# A nanobody against bleomycin resistance protein

The target is bacterial bleomycin resistance protein: MLSDTAIPTLPSRDLDETIEFYSQLGFQVHFDPAPLNPYVILRRGTIELHFFQLLEIVPAESYGGCYLRVSDVDTLFSEFSEQCLPILGIPRLGTIEGKPWGMREFYVVDPSGNLIRVGQPIS

The starting nanobody, numbered sequentially rather than by an antibody scheme: DVQLQESGGGLVQAGGSLRLSCAASGSVSSFILMGWWRQAPGKEREFVARISRHGKTVLADSVKGRFTISIDSAENTLALQMNRLKPEDTAVYYCFAIQGRRYWGQGTQVTVSS

Co-folded model of the target and the binder:
């Protein structure tokens, strides 16, 4: 039984670049891009992200992004940290920390400049 | 499970050429992306080149004009032709392939002497 969900649809300057980046983070390609349909669906467990091609993106000026609420933010951060992502620039992996709004969070900036926040409520 | 094996590394004088190959346990035409990263001692891995299933190639700025990436369907291999090598190209070169998840090879050493 499917429950109602919202699925982020994010811009990508280069879908192959996006596939490579998120594959480092354990995502798998669920829907392959094609020349006449430049669109990809990536999944990691129950997390699903869609990407459409937008060649004119300037990554430093992008407003794309989403928030991933996860069941174990520390484990996910540890797994992403093992992938040797840069800590500065674009792309990058941010630090994990507790936030004043009651969430333990980190973030990722992907090569197209999308800000992917990842968080778990502090119990 | 996909296994990747690099070959063709070695020692070469600056200005010389090497051709790396990456053999895969499955058909290279079935991968969405294949490519190369490299890692010099004490440095993080850096992107070198990738090729898509549709033949689109991208190379890092530092190697454009000198390196060429291609798929050899007859030998079922990914190739990296490296020309006009410089000492800064010295690194372990890793093949990768994506078919759902990403797979890495074990790496092959390239050493460019002055």
């Amino acid at each position: 039984m499917l429950s109602d969900t919202a699925i982020p649809t994010l811009p990508s300057r280069d879908l192959d670049e996006t596939i490579e980046f998120y594959s480092q983070l354990g995502f798998q390609v669920h829907f392959d891009p094609a020349p006449l349909n430049p669109y990809v669906i990536l999944r990691r467990g129950t997390i699903e992200l869609h990407f459409f091609q937008l060649l004119e993106i300037v990554p430093a000026e992008s407003y794309g992004g989403c928030y991933l609420r996860v069941s174990d933010v520390d484990t996910l951060f540890s797994e992403f940290s093992e992938q040797c992502l840069p800590i500065l620039g674009i792309p990058r992996l941010g630090t994990i920390e507790g936030k004043p709004w009651g969430m333990r969070e980190f973030y990722v900036v992907d090569p197209s400049g999308n800000l992917i926040r990842v968080g778990q409520p502090i119990s | 499970d996909v296994q990747l094996q690099e070959s063709g590394g070695g020692l070469v004088q600056a200005g010389g050429s090497l051709r790396l190959s990456c053999a895969a346990s499955g058909s290279v035409s079935s991968f969405i992306l294949m490519g190369w990263w490299r890692q010099a001692p004490g440095k993080e891995r850096e992107f070198v080149a990738r090729i898509s299933r549709h033949g689109k190639t991208v190379l890092a700025d530092s190697v454009k004009g000198r390196f060429t990436i291609s798929i050899d369907s007859a030998e079922n291999t990914l190739a990296l032709q490296m020309n006009r090598l410089k000492p800064e190209d010295t690194a372990v070169y890793y093949c990768f392939a994506i078919q759902g998840r990403r797979y890495w090879g074990q790496g092959t050493q390239v050493t460019v002497s002055s």

All structures and binding effects described here are computed predictions, and none has been measured.

## The CDR loops

What does L33H do in the binder's CDR1? It brings a large predicted loss against the starting design, which remains the reference. Leucine lies against target D16, I19 and E20, whereas the histidine variant cannot be placed reliably on the target. A rigid, polar ring may be a poor match for the nonpolar surface around I19.

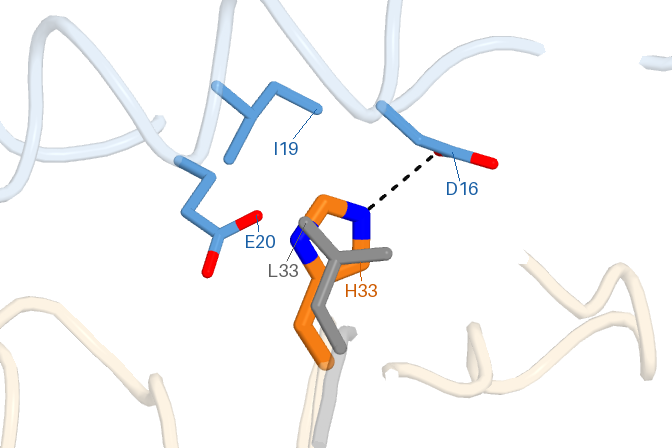
L33H beside target D16, I19 and E20, with the old side chain gray, the new one orange and target residues blue. Here and below, any dashes link polar atoms that lie close in one sampled model; the text goes by what most predictions agree on, which may be fewer bonds.

How does R102T in CDR3 compare? Predicted binding is about the same, and the reference stays. Arginine rests against target S23 and Q24, which the shorter threonine only grazes. Elsewhere, binder R50 meets target D16 and binder H54 hydrogen-bonds to the backbone of target P33, perhaps making up the difference.

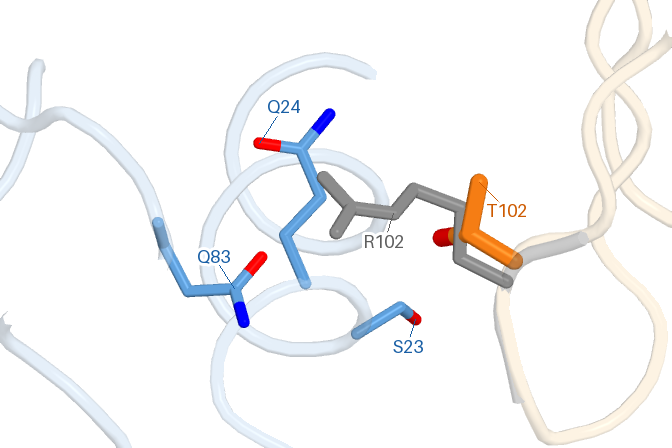
R102T with target S23, Q24 and Q83.

What happens with H54Y in CDR2? The modelled interface improves greatly, and this design becomes the reference. Histidine contacts target P35, while tyrosine covers A34 as well, and binder framework residue E44 gains contact with target C84. Aromatic rings often stack well on proline, so broader coverage of this target loop plausibly explains the gain.

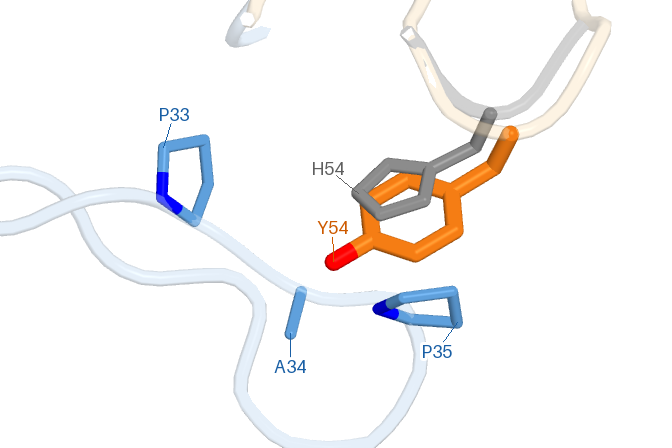
H54Y with target P33, A34 and P35.

Does G100H in CDR3 make a difference? It is computed to be about neutral and is not kept. The glycine backbone hydrogen-bonds to the backbone of V29, in a target strand. Histidine preserves that bond and adds another to the V29 backbone, without evident benefit.

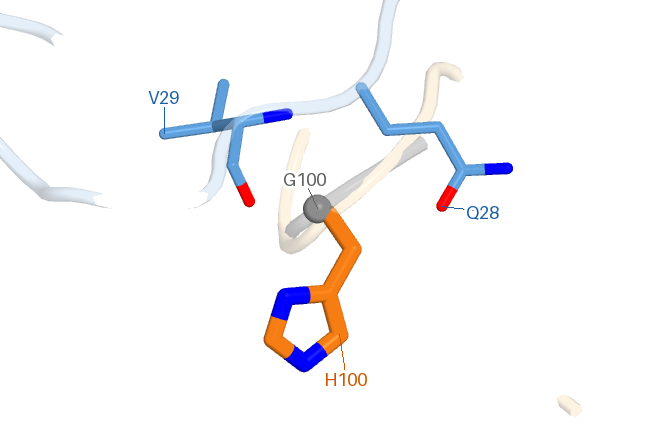
G100H with target Q28 and V29.

What comes of Y54I+K56E in CDR2? Predicted binding is much weaker, so neither substitution is retained. In the reference, binder Y54 covers target A34 and P35, and binder K56 forms a salt bridge with target D14. The variant has no dependable placement. Losing the ring and bringing an acid toward D14 could both hurt, but this round cannot separate them.

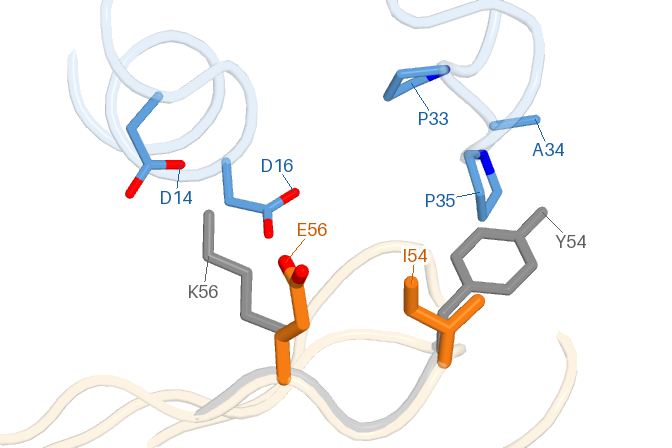
Y54I+K56E laid onto the earlier design's pose, with target D14, D16, P33, A34 and P35.

And L33Y+G100K, in CDR1 and CDR3? The pair is computed to be highly unfavorable and is dropped. Binder L33 touches target D16 and I19 in the reference, and G100 bonds to the target V29 backbone, but the variant's contacts are too uncertain to describe. The earlier L33H result casts suspicion on a ring at position 33, although the lysine may contribute.

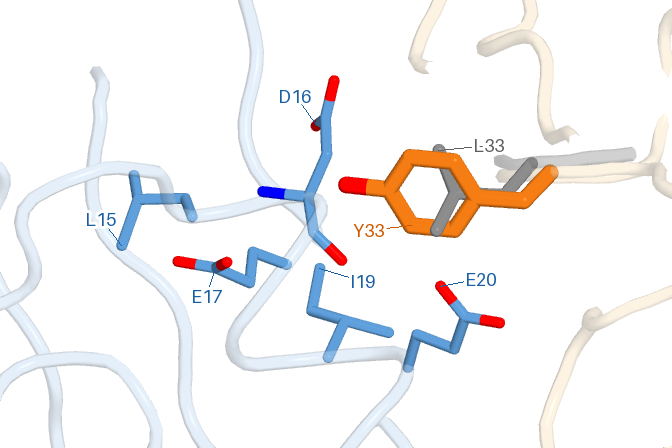
L33Y with target L15, D16, E17, I19 and E20.

## The target's acidic helix and nearby strand

How does I32Y in CDR1 fare? It gives a predicted gain and joins H54Y in the reference. Isoleucine contacts target V29 and D32. Tyrosine gives up V29, keeps D32, reaches I19 and P33, and both touches and hydrogen-bonds to D16. Binder K56 also gains a salt bridge with target D16. Tyrosine probably suits this mixed surface because it offers a ring to the nonpolar residues and a hydroxyl to the acid.

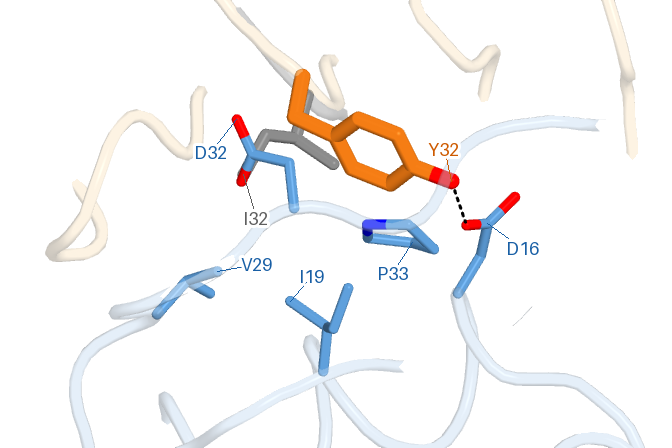
I32Y with target D16, I19, V29, D32 and P33.

What follows from S52Q+F96Y, in CDR2 and CDR3? The modelled interface deteriorates sharply, and the reference stands. Glutamine lies against target D16, which serine only brushes, and Y96 adds a hydrogen bond to the existing contact with target E20. Binder Y32, L33 and W37 gain contacts with target V29, E20 and Q24, respectively. However, Y32 loses its hydrogen bond to D16 and its packing against D16 and I19. That disruption may outweigh the additions, though neither substitution can be blamed alone.

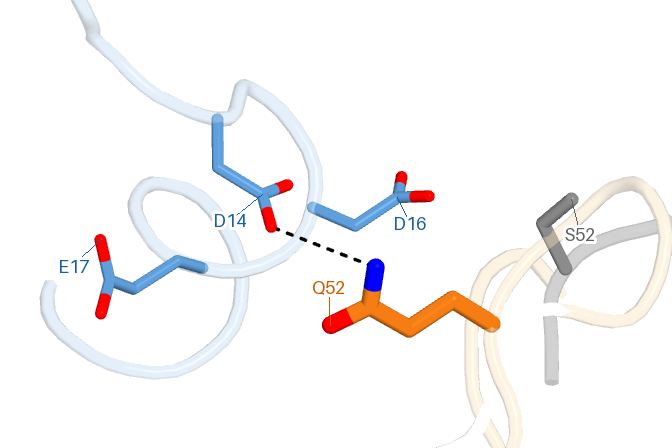
S52Q with target D14, D16 and E17.

What is the effect of G100Y in CDR3? Predicted binding is weaker, so glycine stays. Tyrosine keeps the backbone bond to target V29 and adds packing and hydrogen bonds with target Q28 and H30, while binder R101 loses its contact with Q28. The contacts, mostly gains, do not readily explain the result.

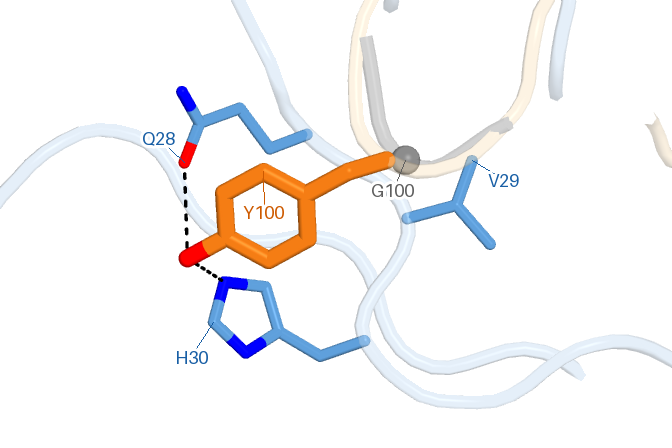
G100Y with target Q28, V29 and H30.

Where does R50K in CDR2 lead? It leads to a large predicted loss, and arginine is retained. Binder R50 forms salt bridges with target D14 and E20 and lies against D16 and E17, while the lysine variant has no trustworthy bound arrangement. Since the charge is unchanged, the likely requirement is arginine's reach and its broad guanidinium group, which can engage several acids at once.

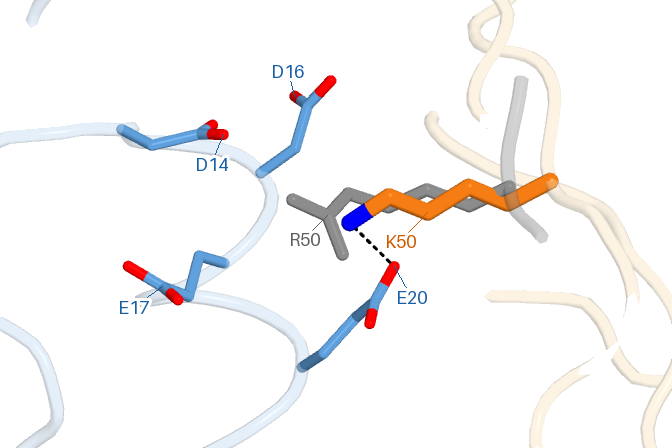
R50K with target D14, D16, E17 and E20.

What about S52N+R102I, in CDR2 and CDR3? The pair is computed to be favorable, and both substitutions enter the reference. Asparagine turns serine's marginal contact with target D16 into packing and a hydrogen bond. Isoleucine keeps arginine's contact with target S23 but leaves Q24, which binder framework residues R45 and W104 now engage through a hydrogen bond and packing, respectively. Binder L33 loses target I19, and K56 loses its bridge to target D16. A short amide beside D16 and closer framework contact could each help, so the credit belongs to the pair.

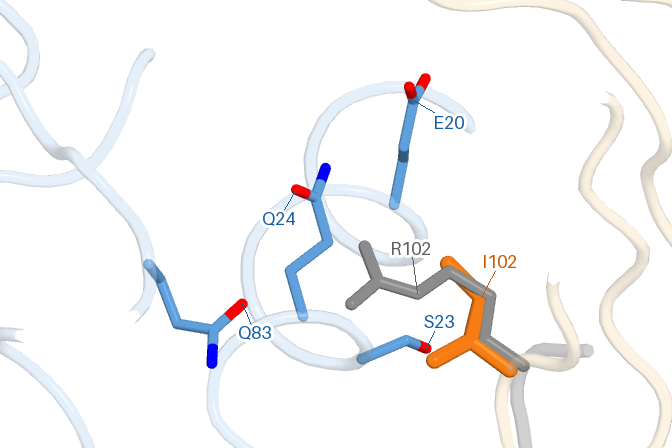
R102I with target E20, S23, Q24 and Q83.

How does CDR1 respond to Y32W+L33Y? Predicted binding becomes far weaker, and the pair is set aside. In the reference, Y32 hydrogen-bonds to target D16 and also contacts I19, D32 and P33, with binder L33 alongside D16. The variant's position on the target is uncertain. Tryptophan lacks the tyrosine hydroxyl, and adjacent large rings may crowd the helix. Both rounds containing L33Y fare badly, but neither isolates it.

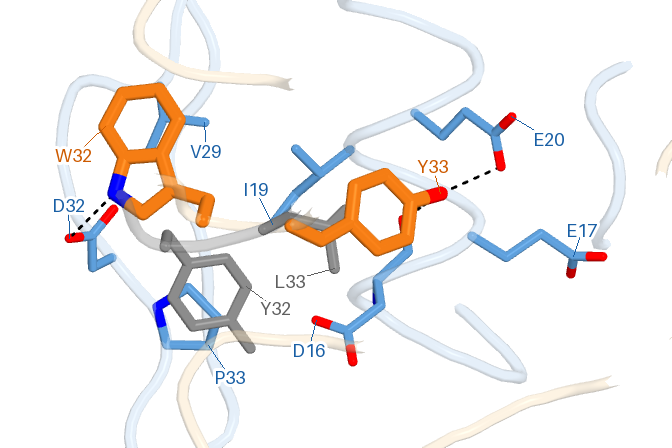
Y32W+L33Y with target D16, I19, E20, D32 and P33.

What does N52R+K56E do in CDR2? The modelled interface deteriorates greatly, leaving the reference unchanged. Arginine replaces asparagine's hydrogen bond and packing at target D16 with a salt bridge. Glutamate loses lysine's bridge to target D14 and finds no lasting partner, and binder Y54 comes away from target A34 and P35. The long arginine may displace CDR2, or the acidic surface may repel E56, or both.

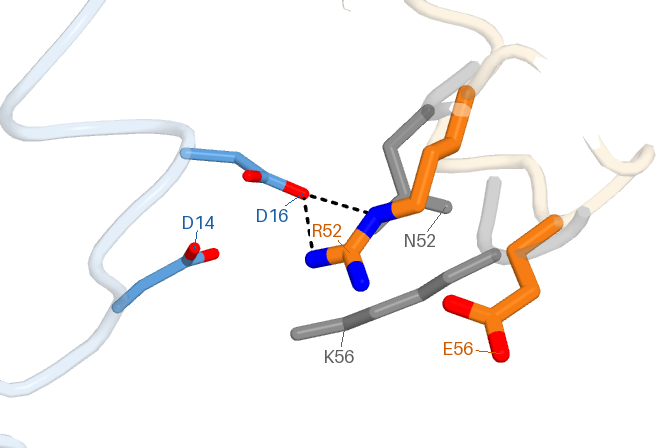
N52R+K56E with target D14 and D16.

Does G100N in CDR3 change anything? The modelled interface is about as good as before, and glycine remains. Asparagine preserves the backbone bond to target V29, and binder I98 gains contact with target E20. A bond between backbones needs no particular side chain, which may explain why asparagine and histidine are tolerated, although the bulkier tyrosine shows a limit.

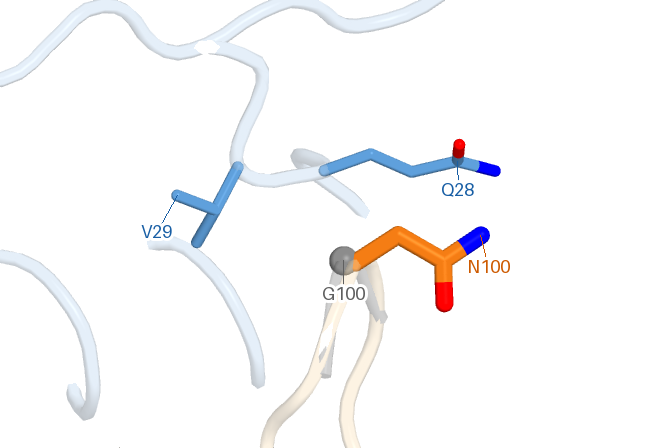
G100N with target Q28 and V29.

What results from L33D in CDR1? It is computed to be strongly unfavorable and is discarded. Leucine's contact with target D16 gives way to a close approach between negative charges. Binder F47 also loses contact with target E20, while binder I98 gains it. Repulsion is a likely cause, and the variants at position 33 together suggest a need for a nonpolar side chain of moderate size.

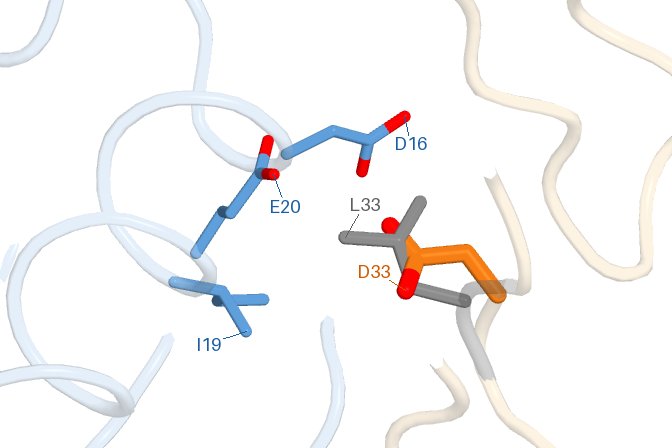
L33D with target D16, I19 and E20.

## Around target D14 and Q28

How does V58N in CDR2 turn out? There is no clear predicted gain or loss, so valine stays. Both side chains only skim target D14, probably too lightly for their polarity to matter. Binder K56 regains its salt bridge with target D16, to no apparent advantage.

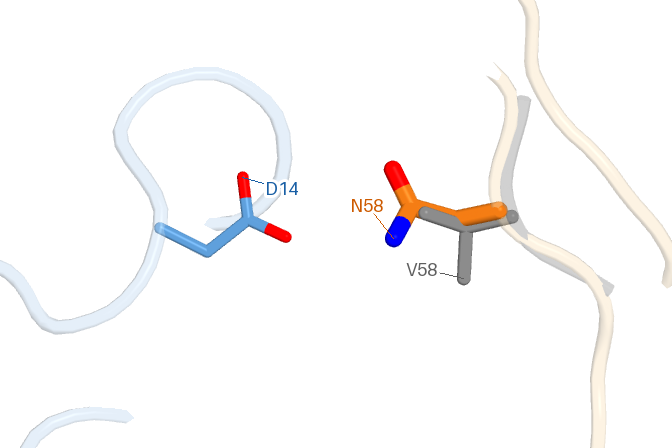
V58N with target D14.

What happens with K56T, also in CDR2? Predicted binding holds about level, and the reference keeps lysine. Threonine loses the salt bridge to target D14 and makes no consistent contact in its place. The bridge appears dispensable, perhaps because binder R50 also pairs with D14. Its removal alone is therefore unlikely to explain the rounds containing K56E.

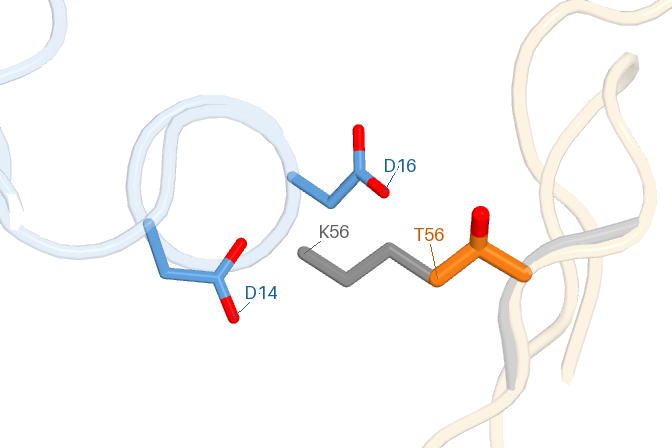
K56T with target D14 and D16.

And R101G in CDR3? It is computed to be roughly neutral and is not adopted. Arginine rests against target Q28, which glycine hardly reaches. That contact seems to contribute little, making its loss a weak explanation for the earlier G100Y result.

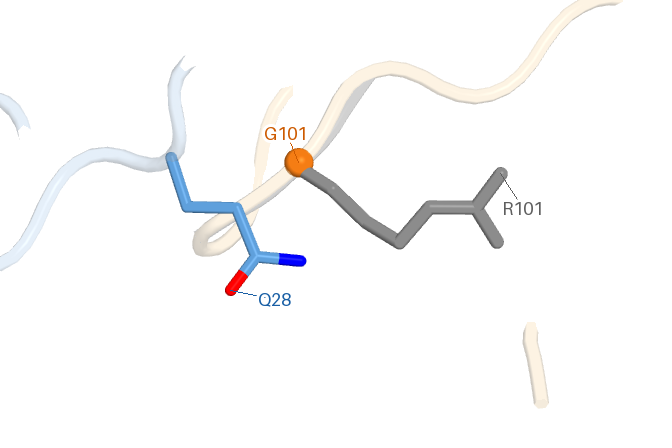
R101G with target Q28.

## The whole interface

Which design is best overall? It carries I32Y+S52N+H54Y+R102I, with a confidently modelled interface and much stronger predicted binding than the starting nanobody.

Its sequence is: DVQLQESGGGLVQAGGSLRLSCAASGSVSSFYLMGWWRQAPGKEREFVARINRYGKTVLADSVKGRFTISIDSAENTLALQMNRLKPEDTAVYYCFAIQGRIYWGQGTQVTVSS

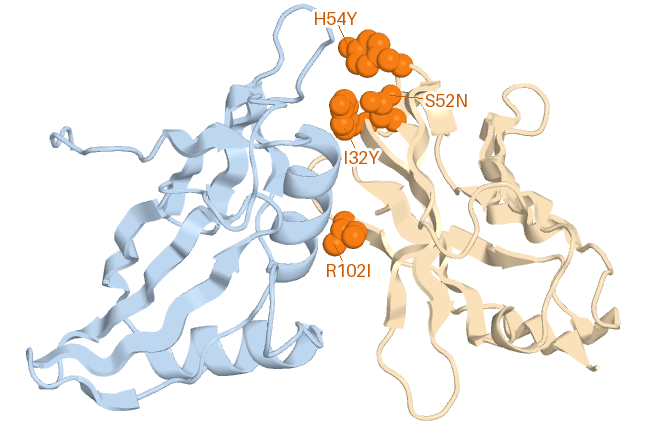
The final complex, with the target pale blue, the binder pale orange and the side chains that differ from the start as orange spheres.

What does this target want from a binder? The predictions favor well-placed hydrogen-bond donors and positive charge around target D14, D16, E17 and E20. Binder position 50 calls for arginine, 32 for tyrosine and 33 for a nonpolar residue such as leucine. Tyrosine at 54, covering target A34 and P35, gives the largest predicted gain, and asparagine at 52 with isoleucine at 102 is favored as a pair. Binder W37, F47 and F96 surround target E20, R45 and W104 meet target Q24, and the G100 backbone bonds to target V29. Binder positions 56, 58 and 101 tolerate the uncharged replacements tried.

What should a designer avoid? On the binder, the predictions disfavor lysine at 50, histidine or aspartate at 33, and tyrosine at 100. Tyrosine at 33, long side chains at 52 and glutamate at 56 are also suspect, though they appear only in combinations. Above all, the predictions favor preserving the contacts of binder Y32, R50 and Y54 over adding a hydrogen bond or salt bridge at their expense.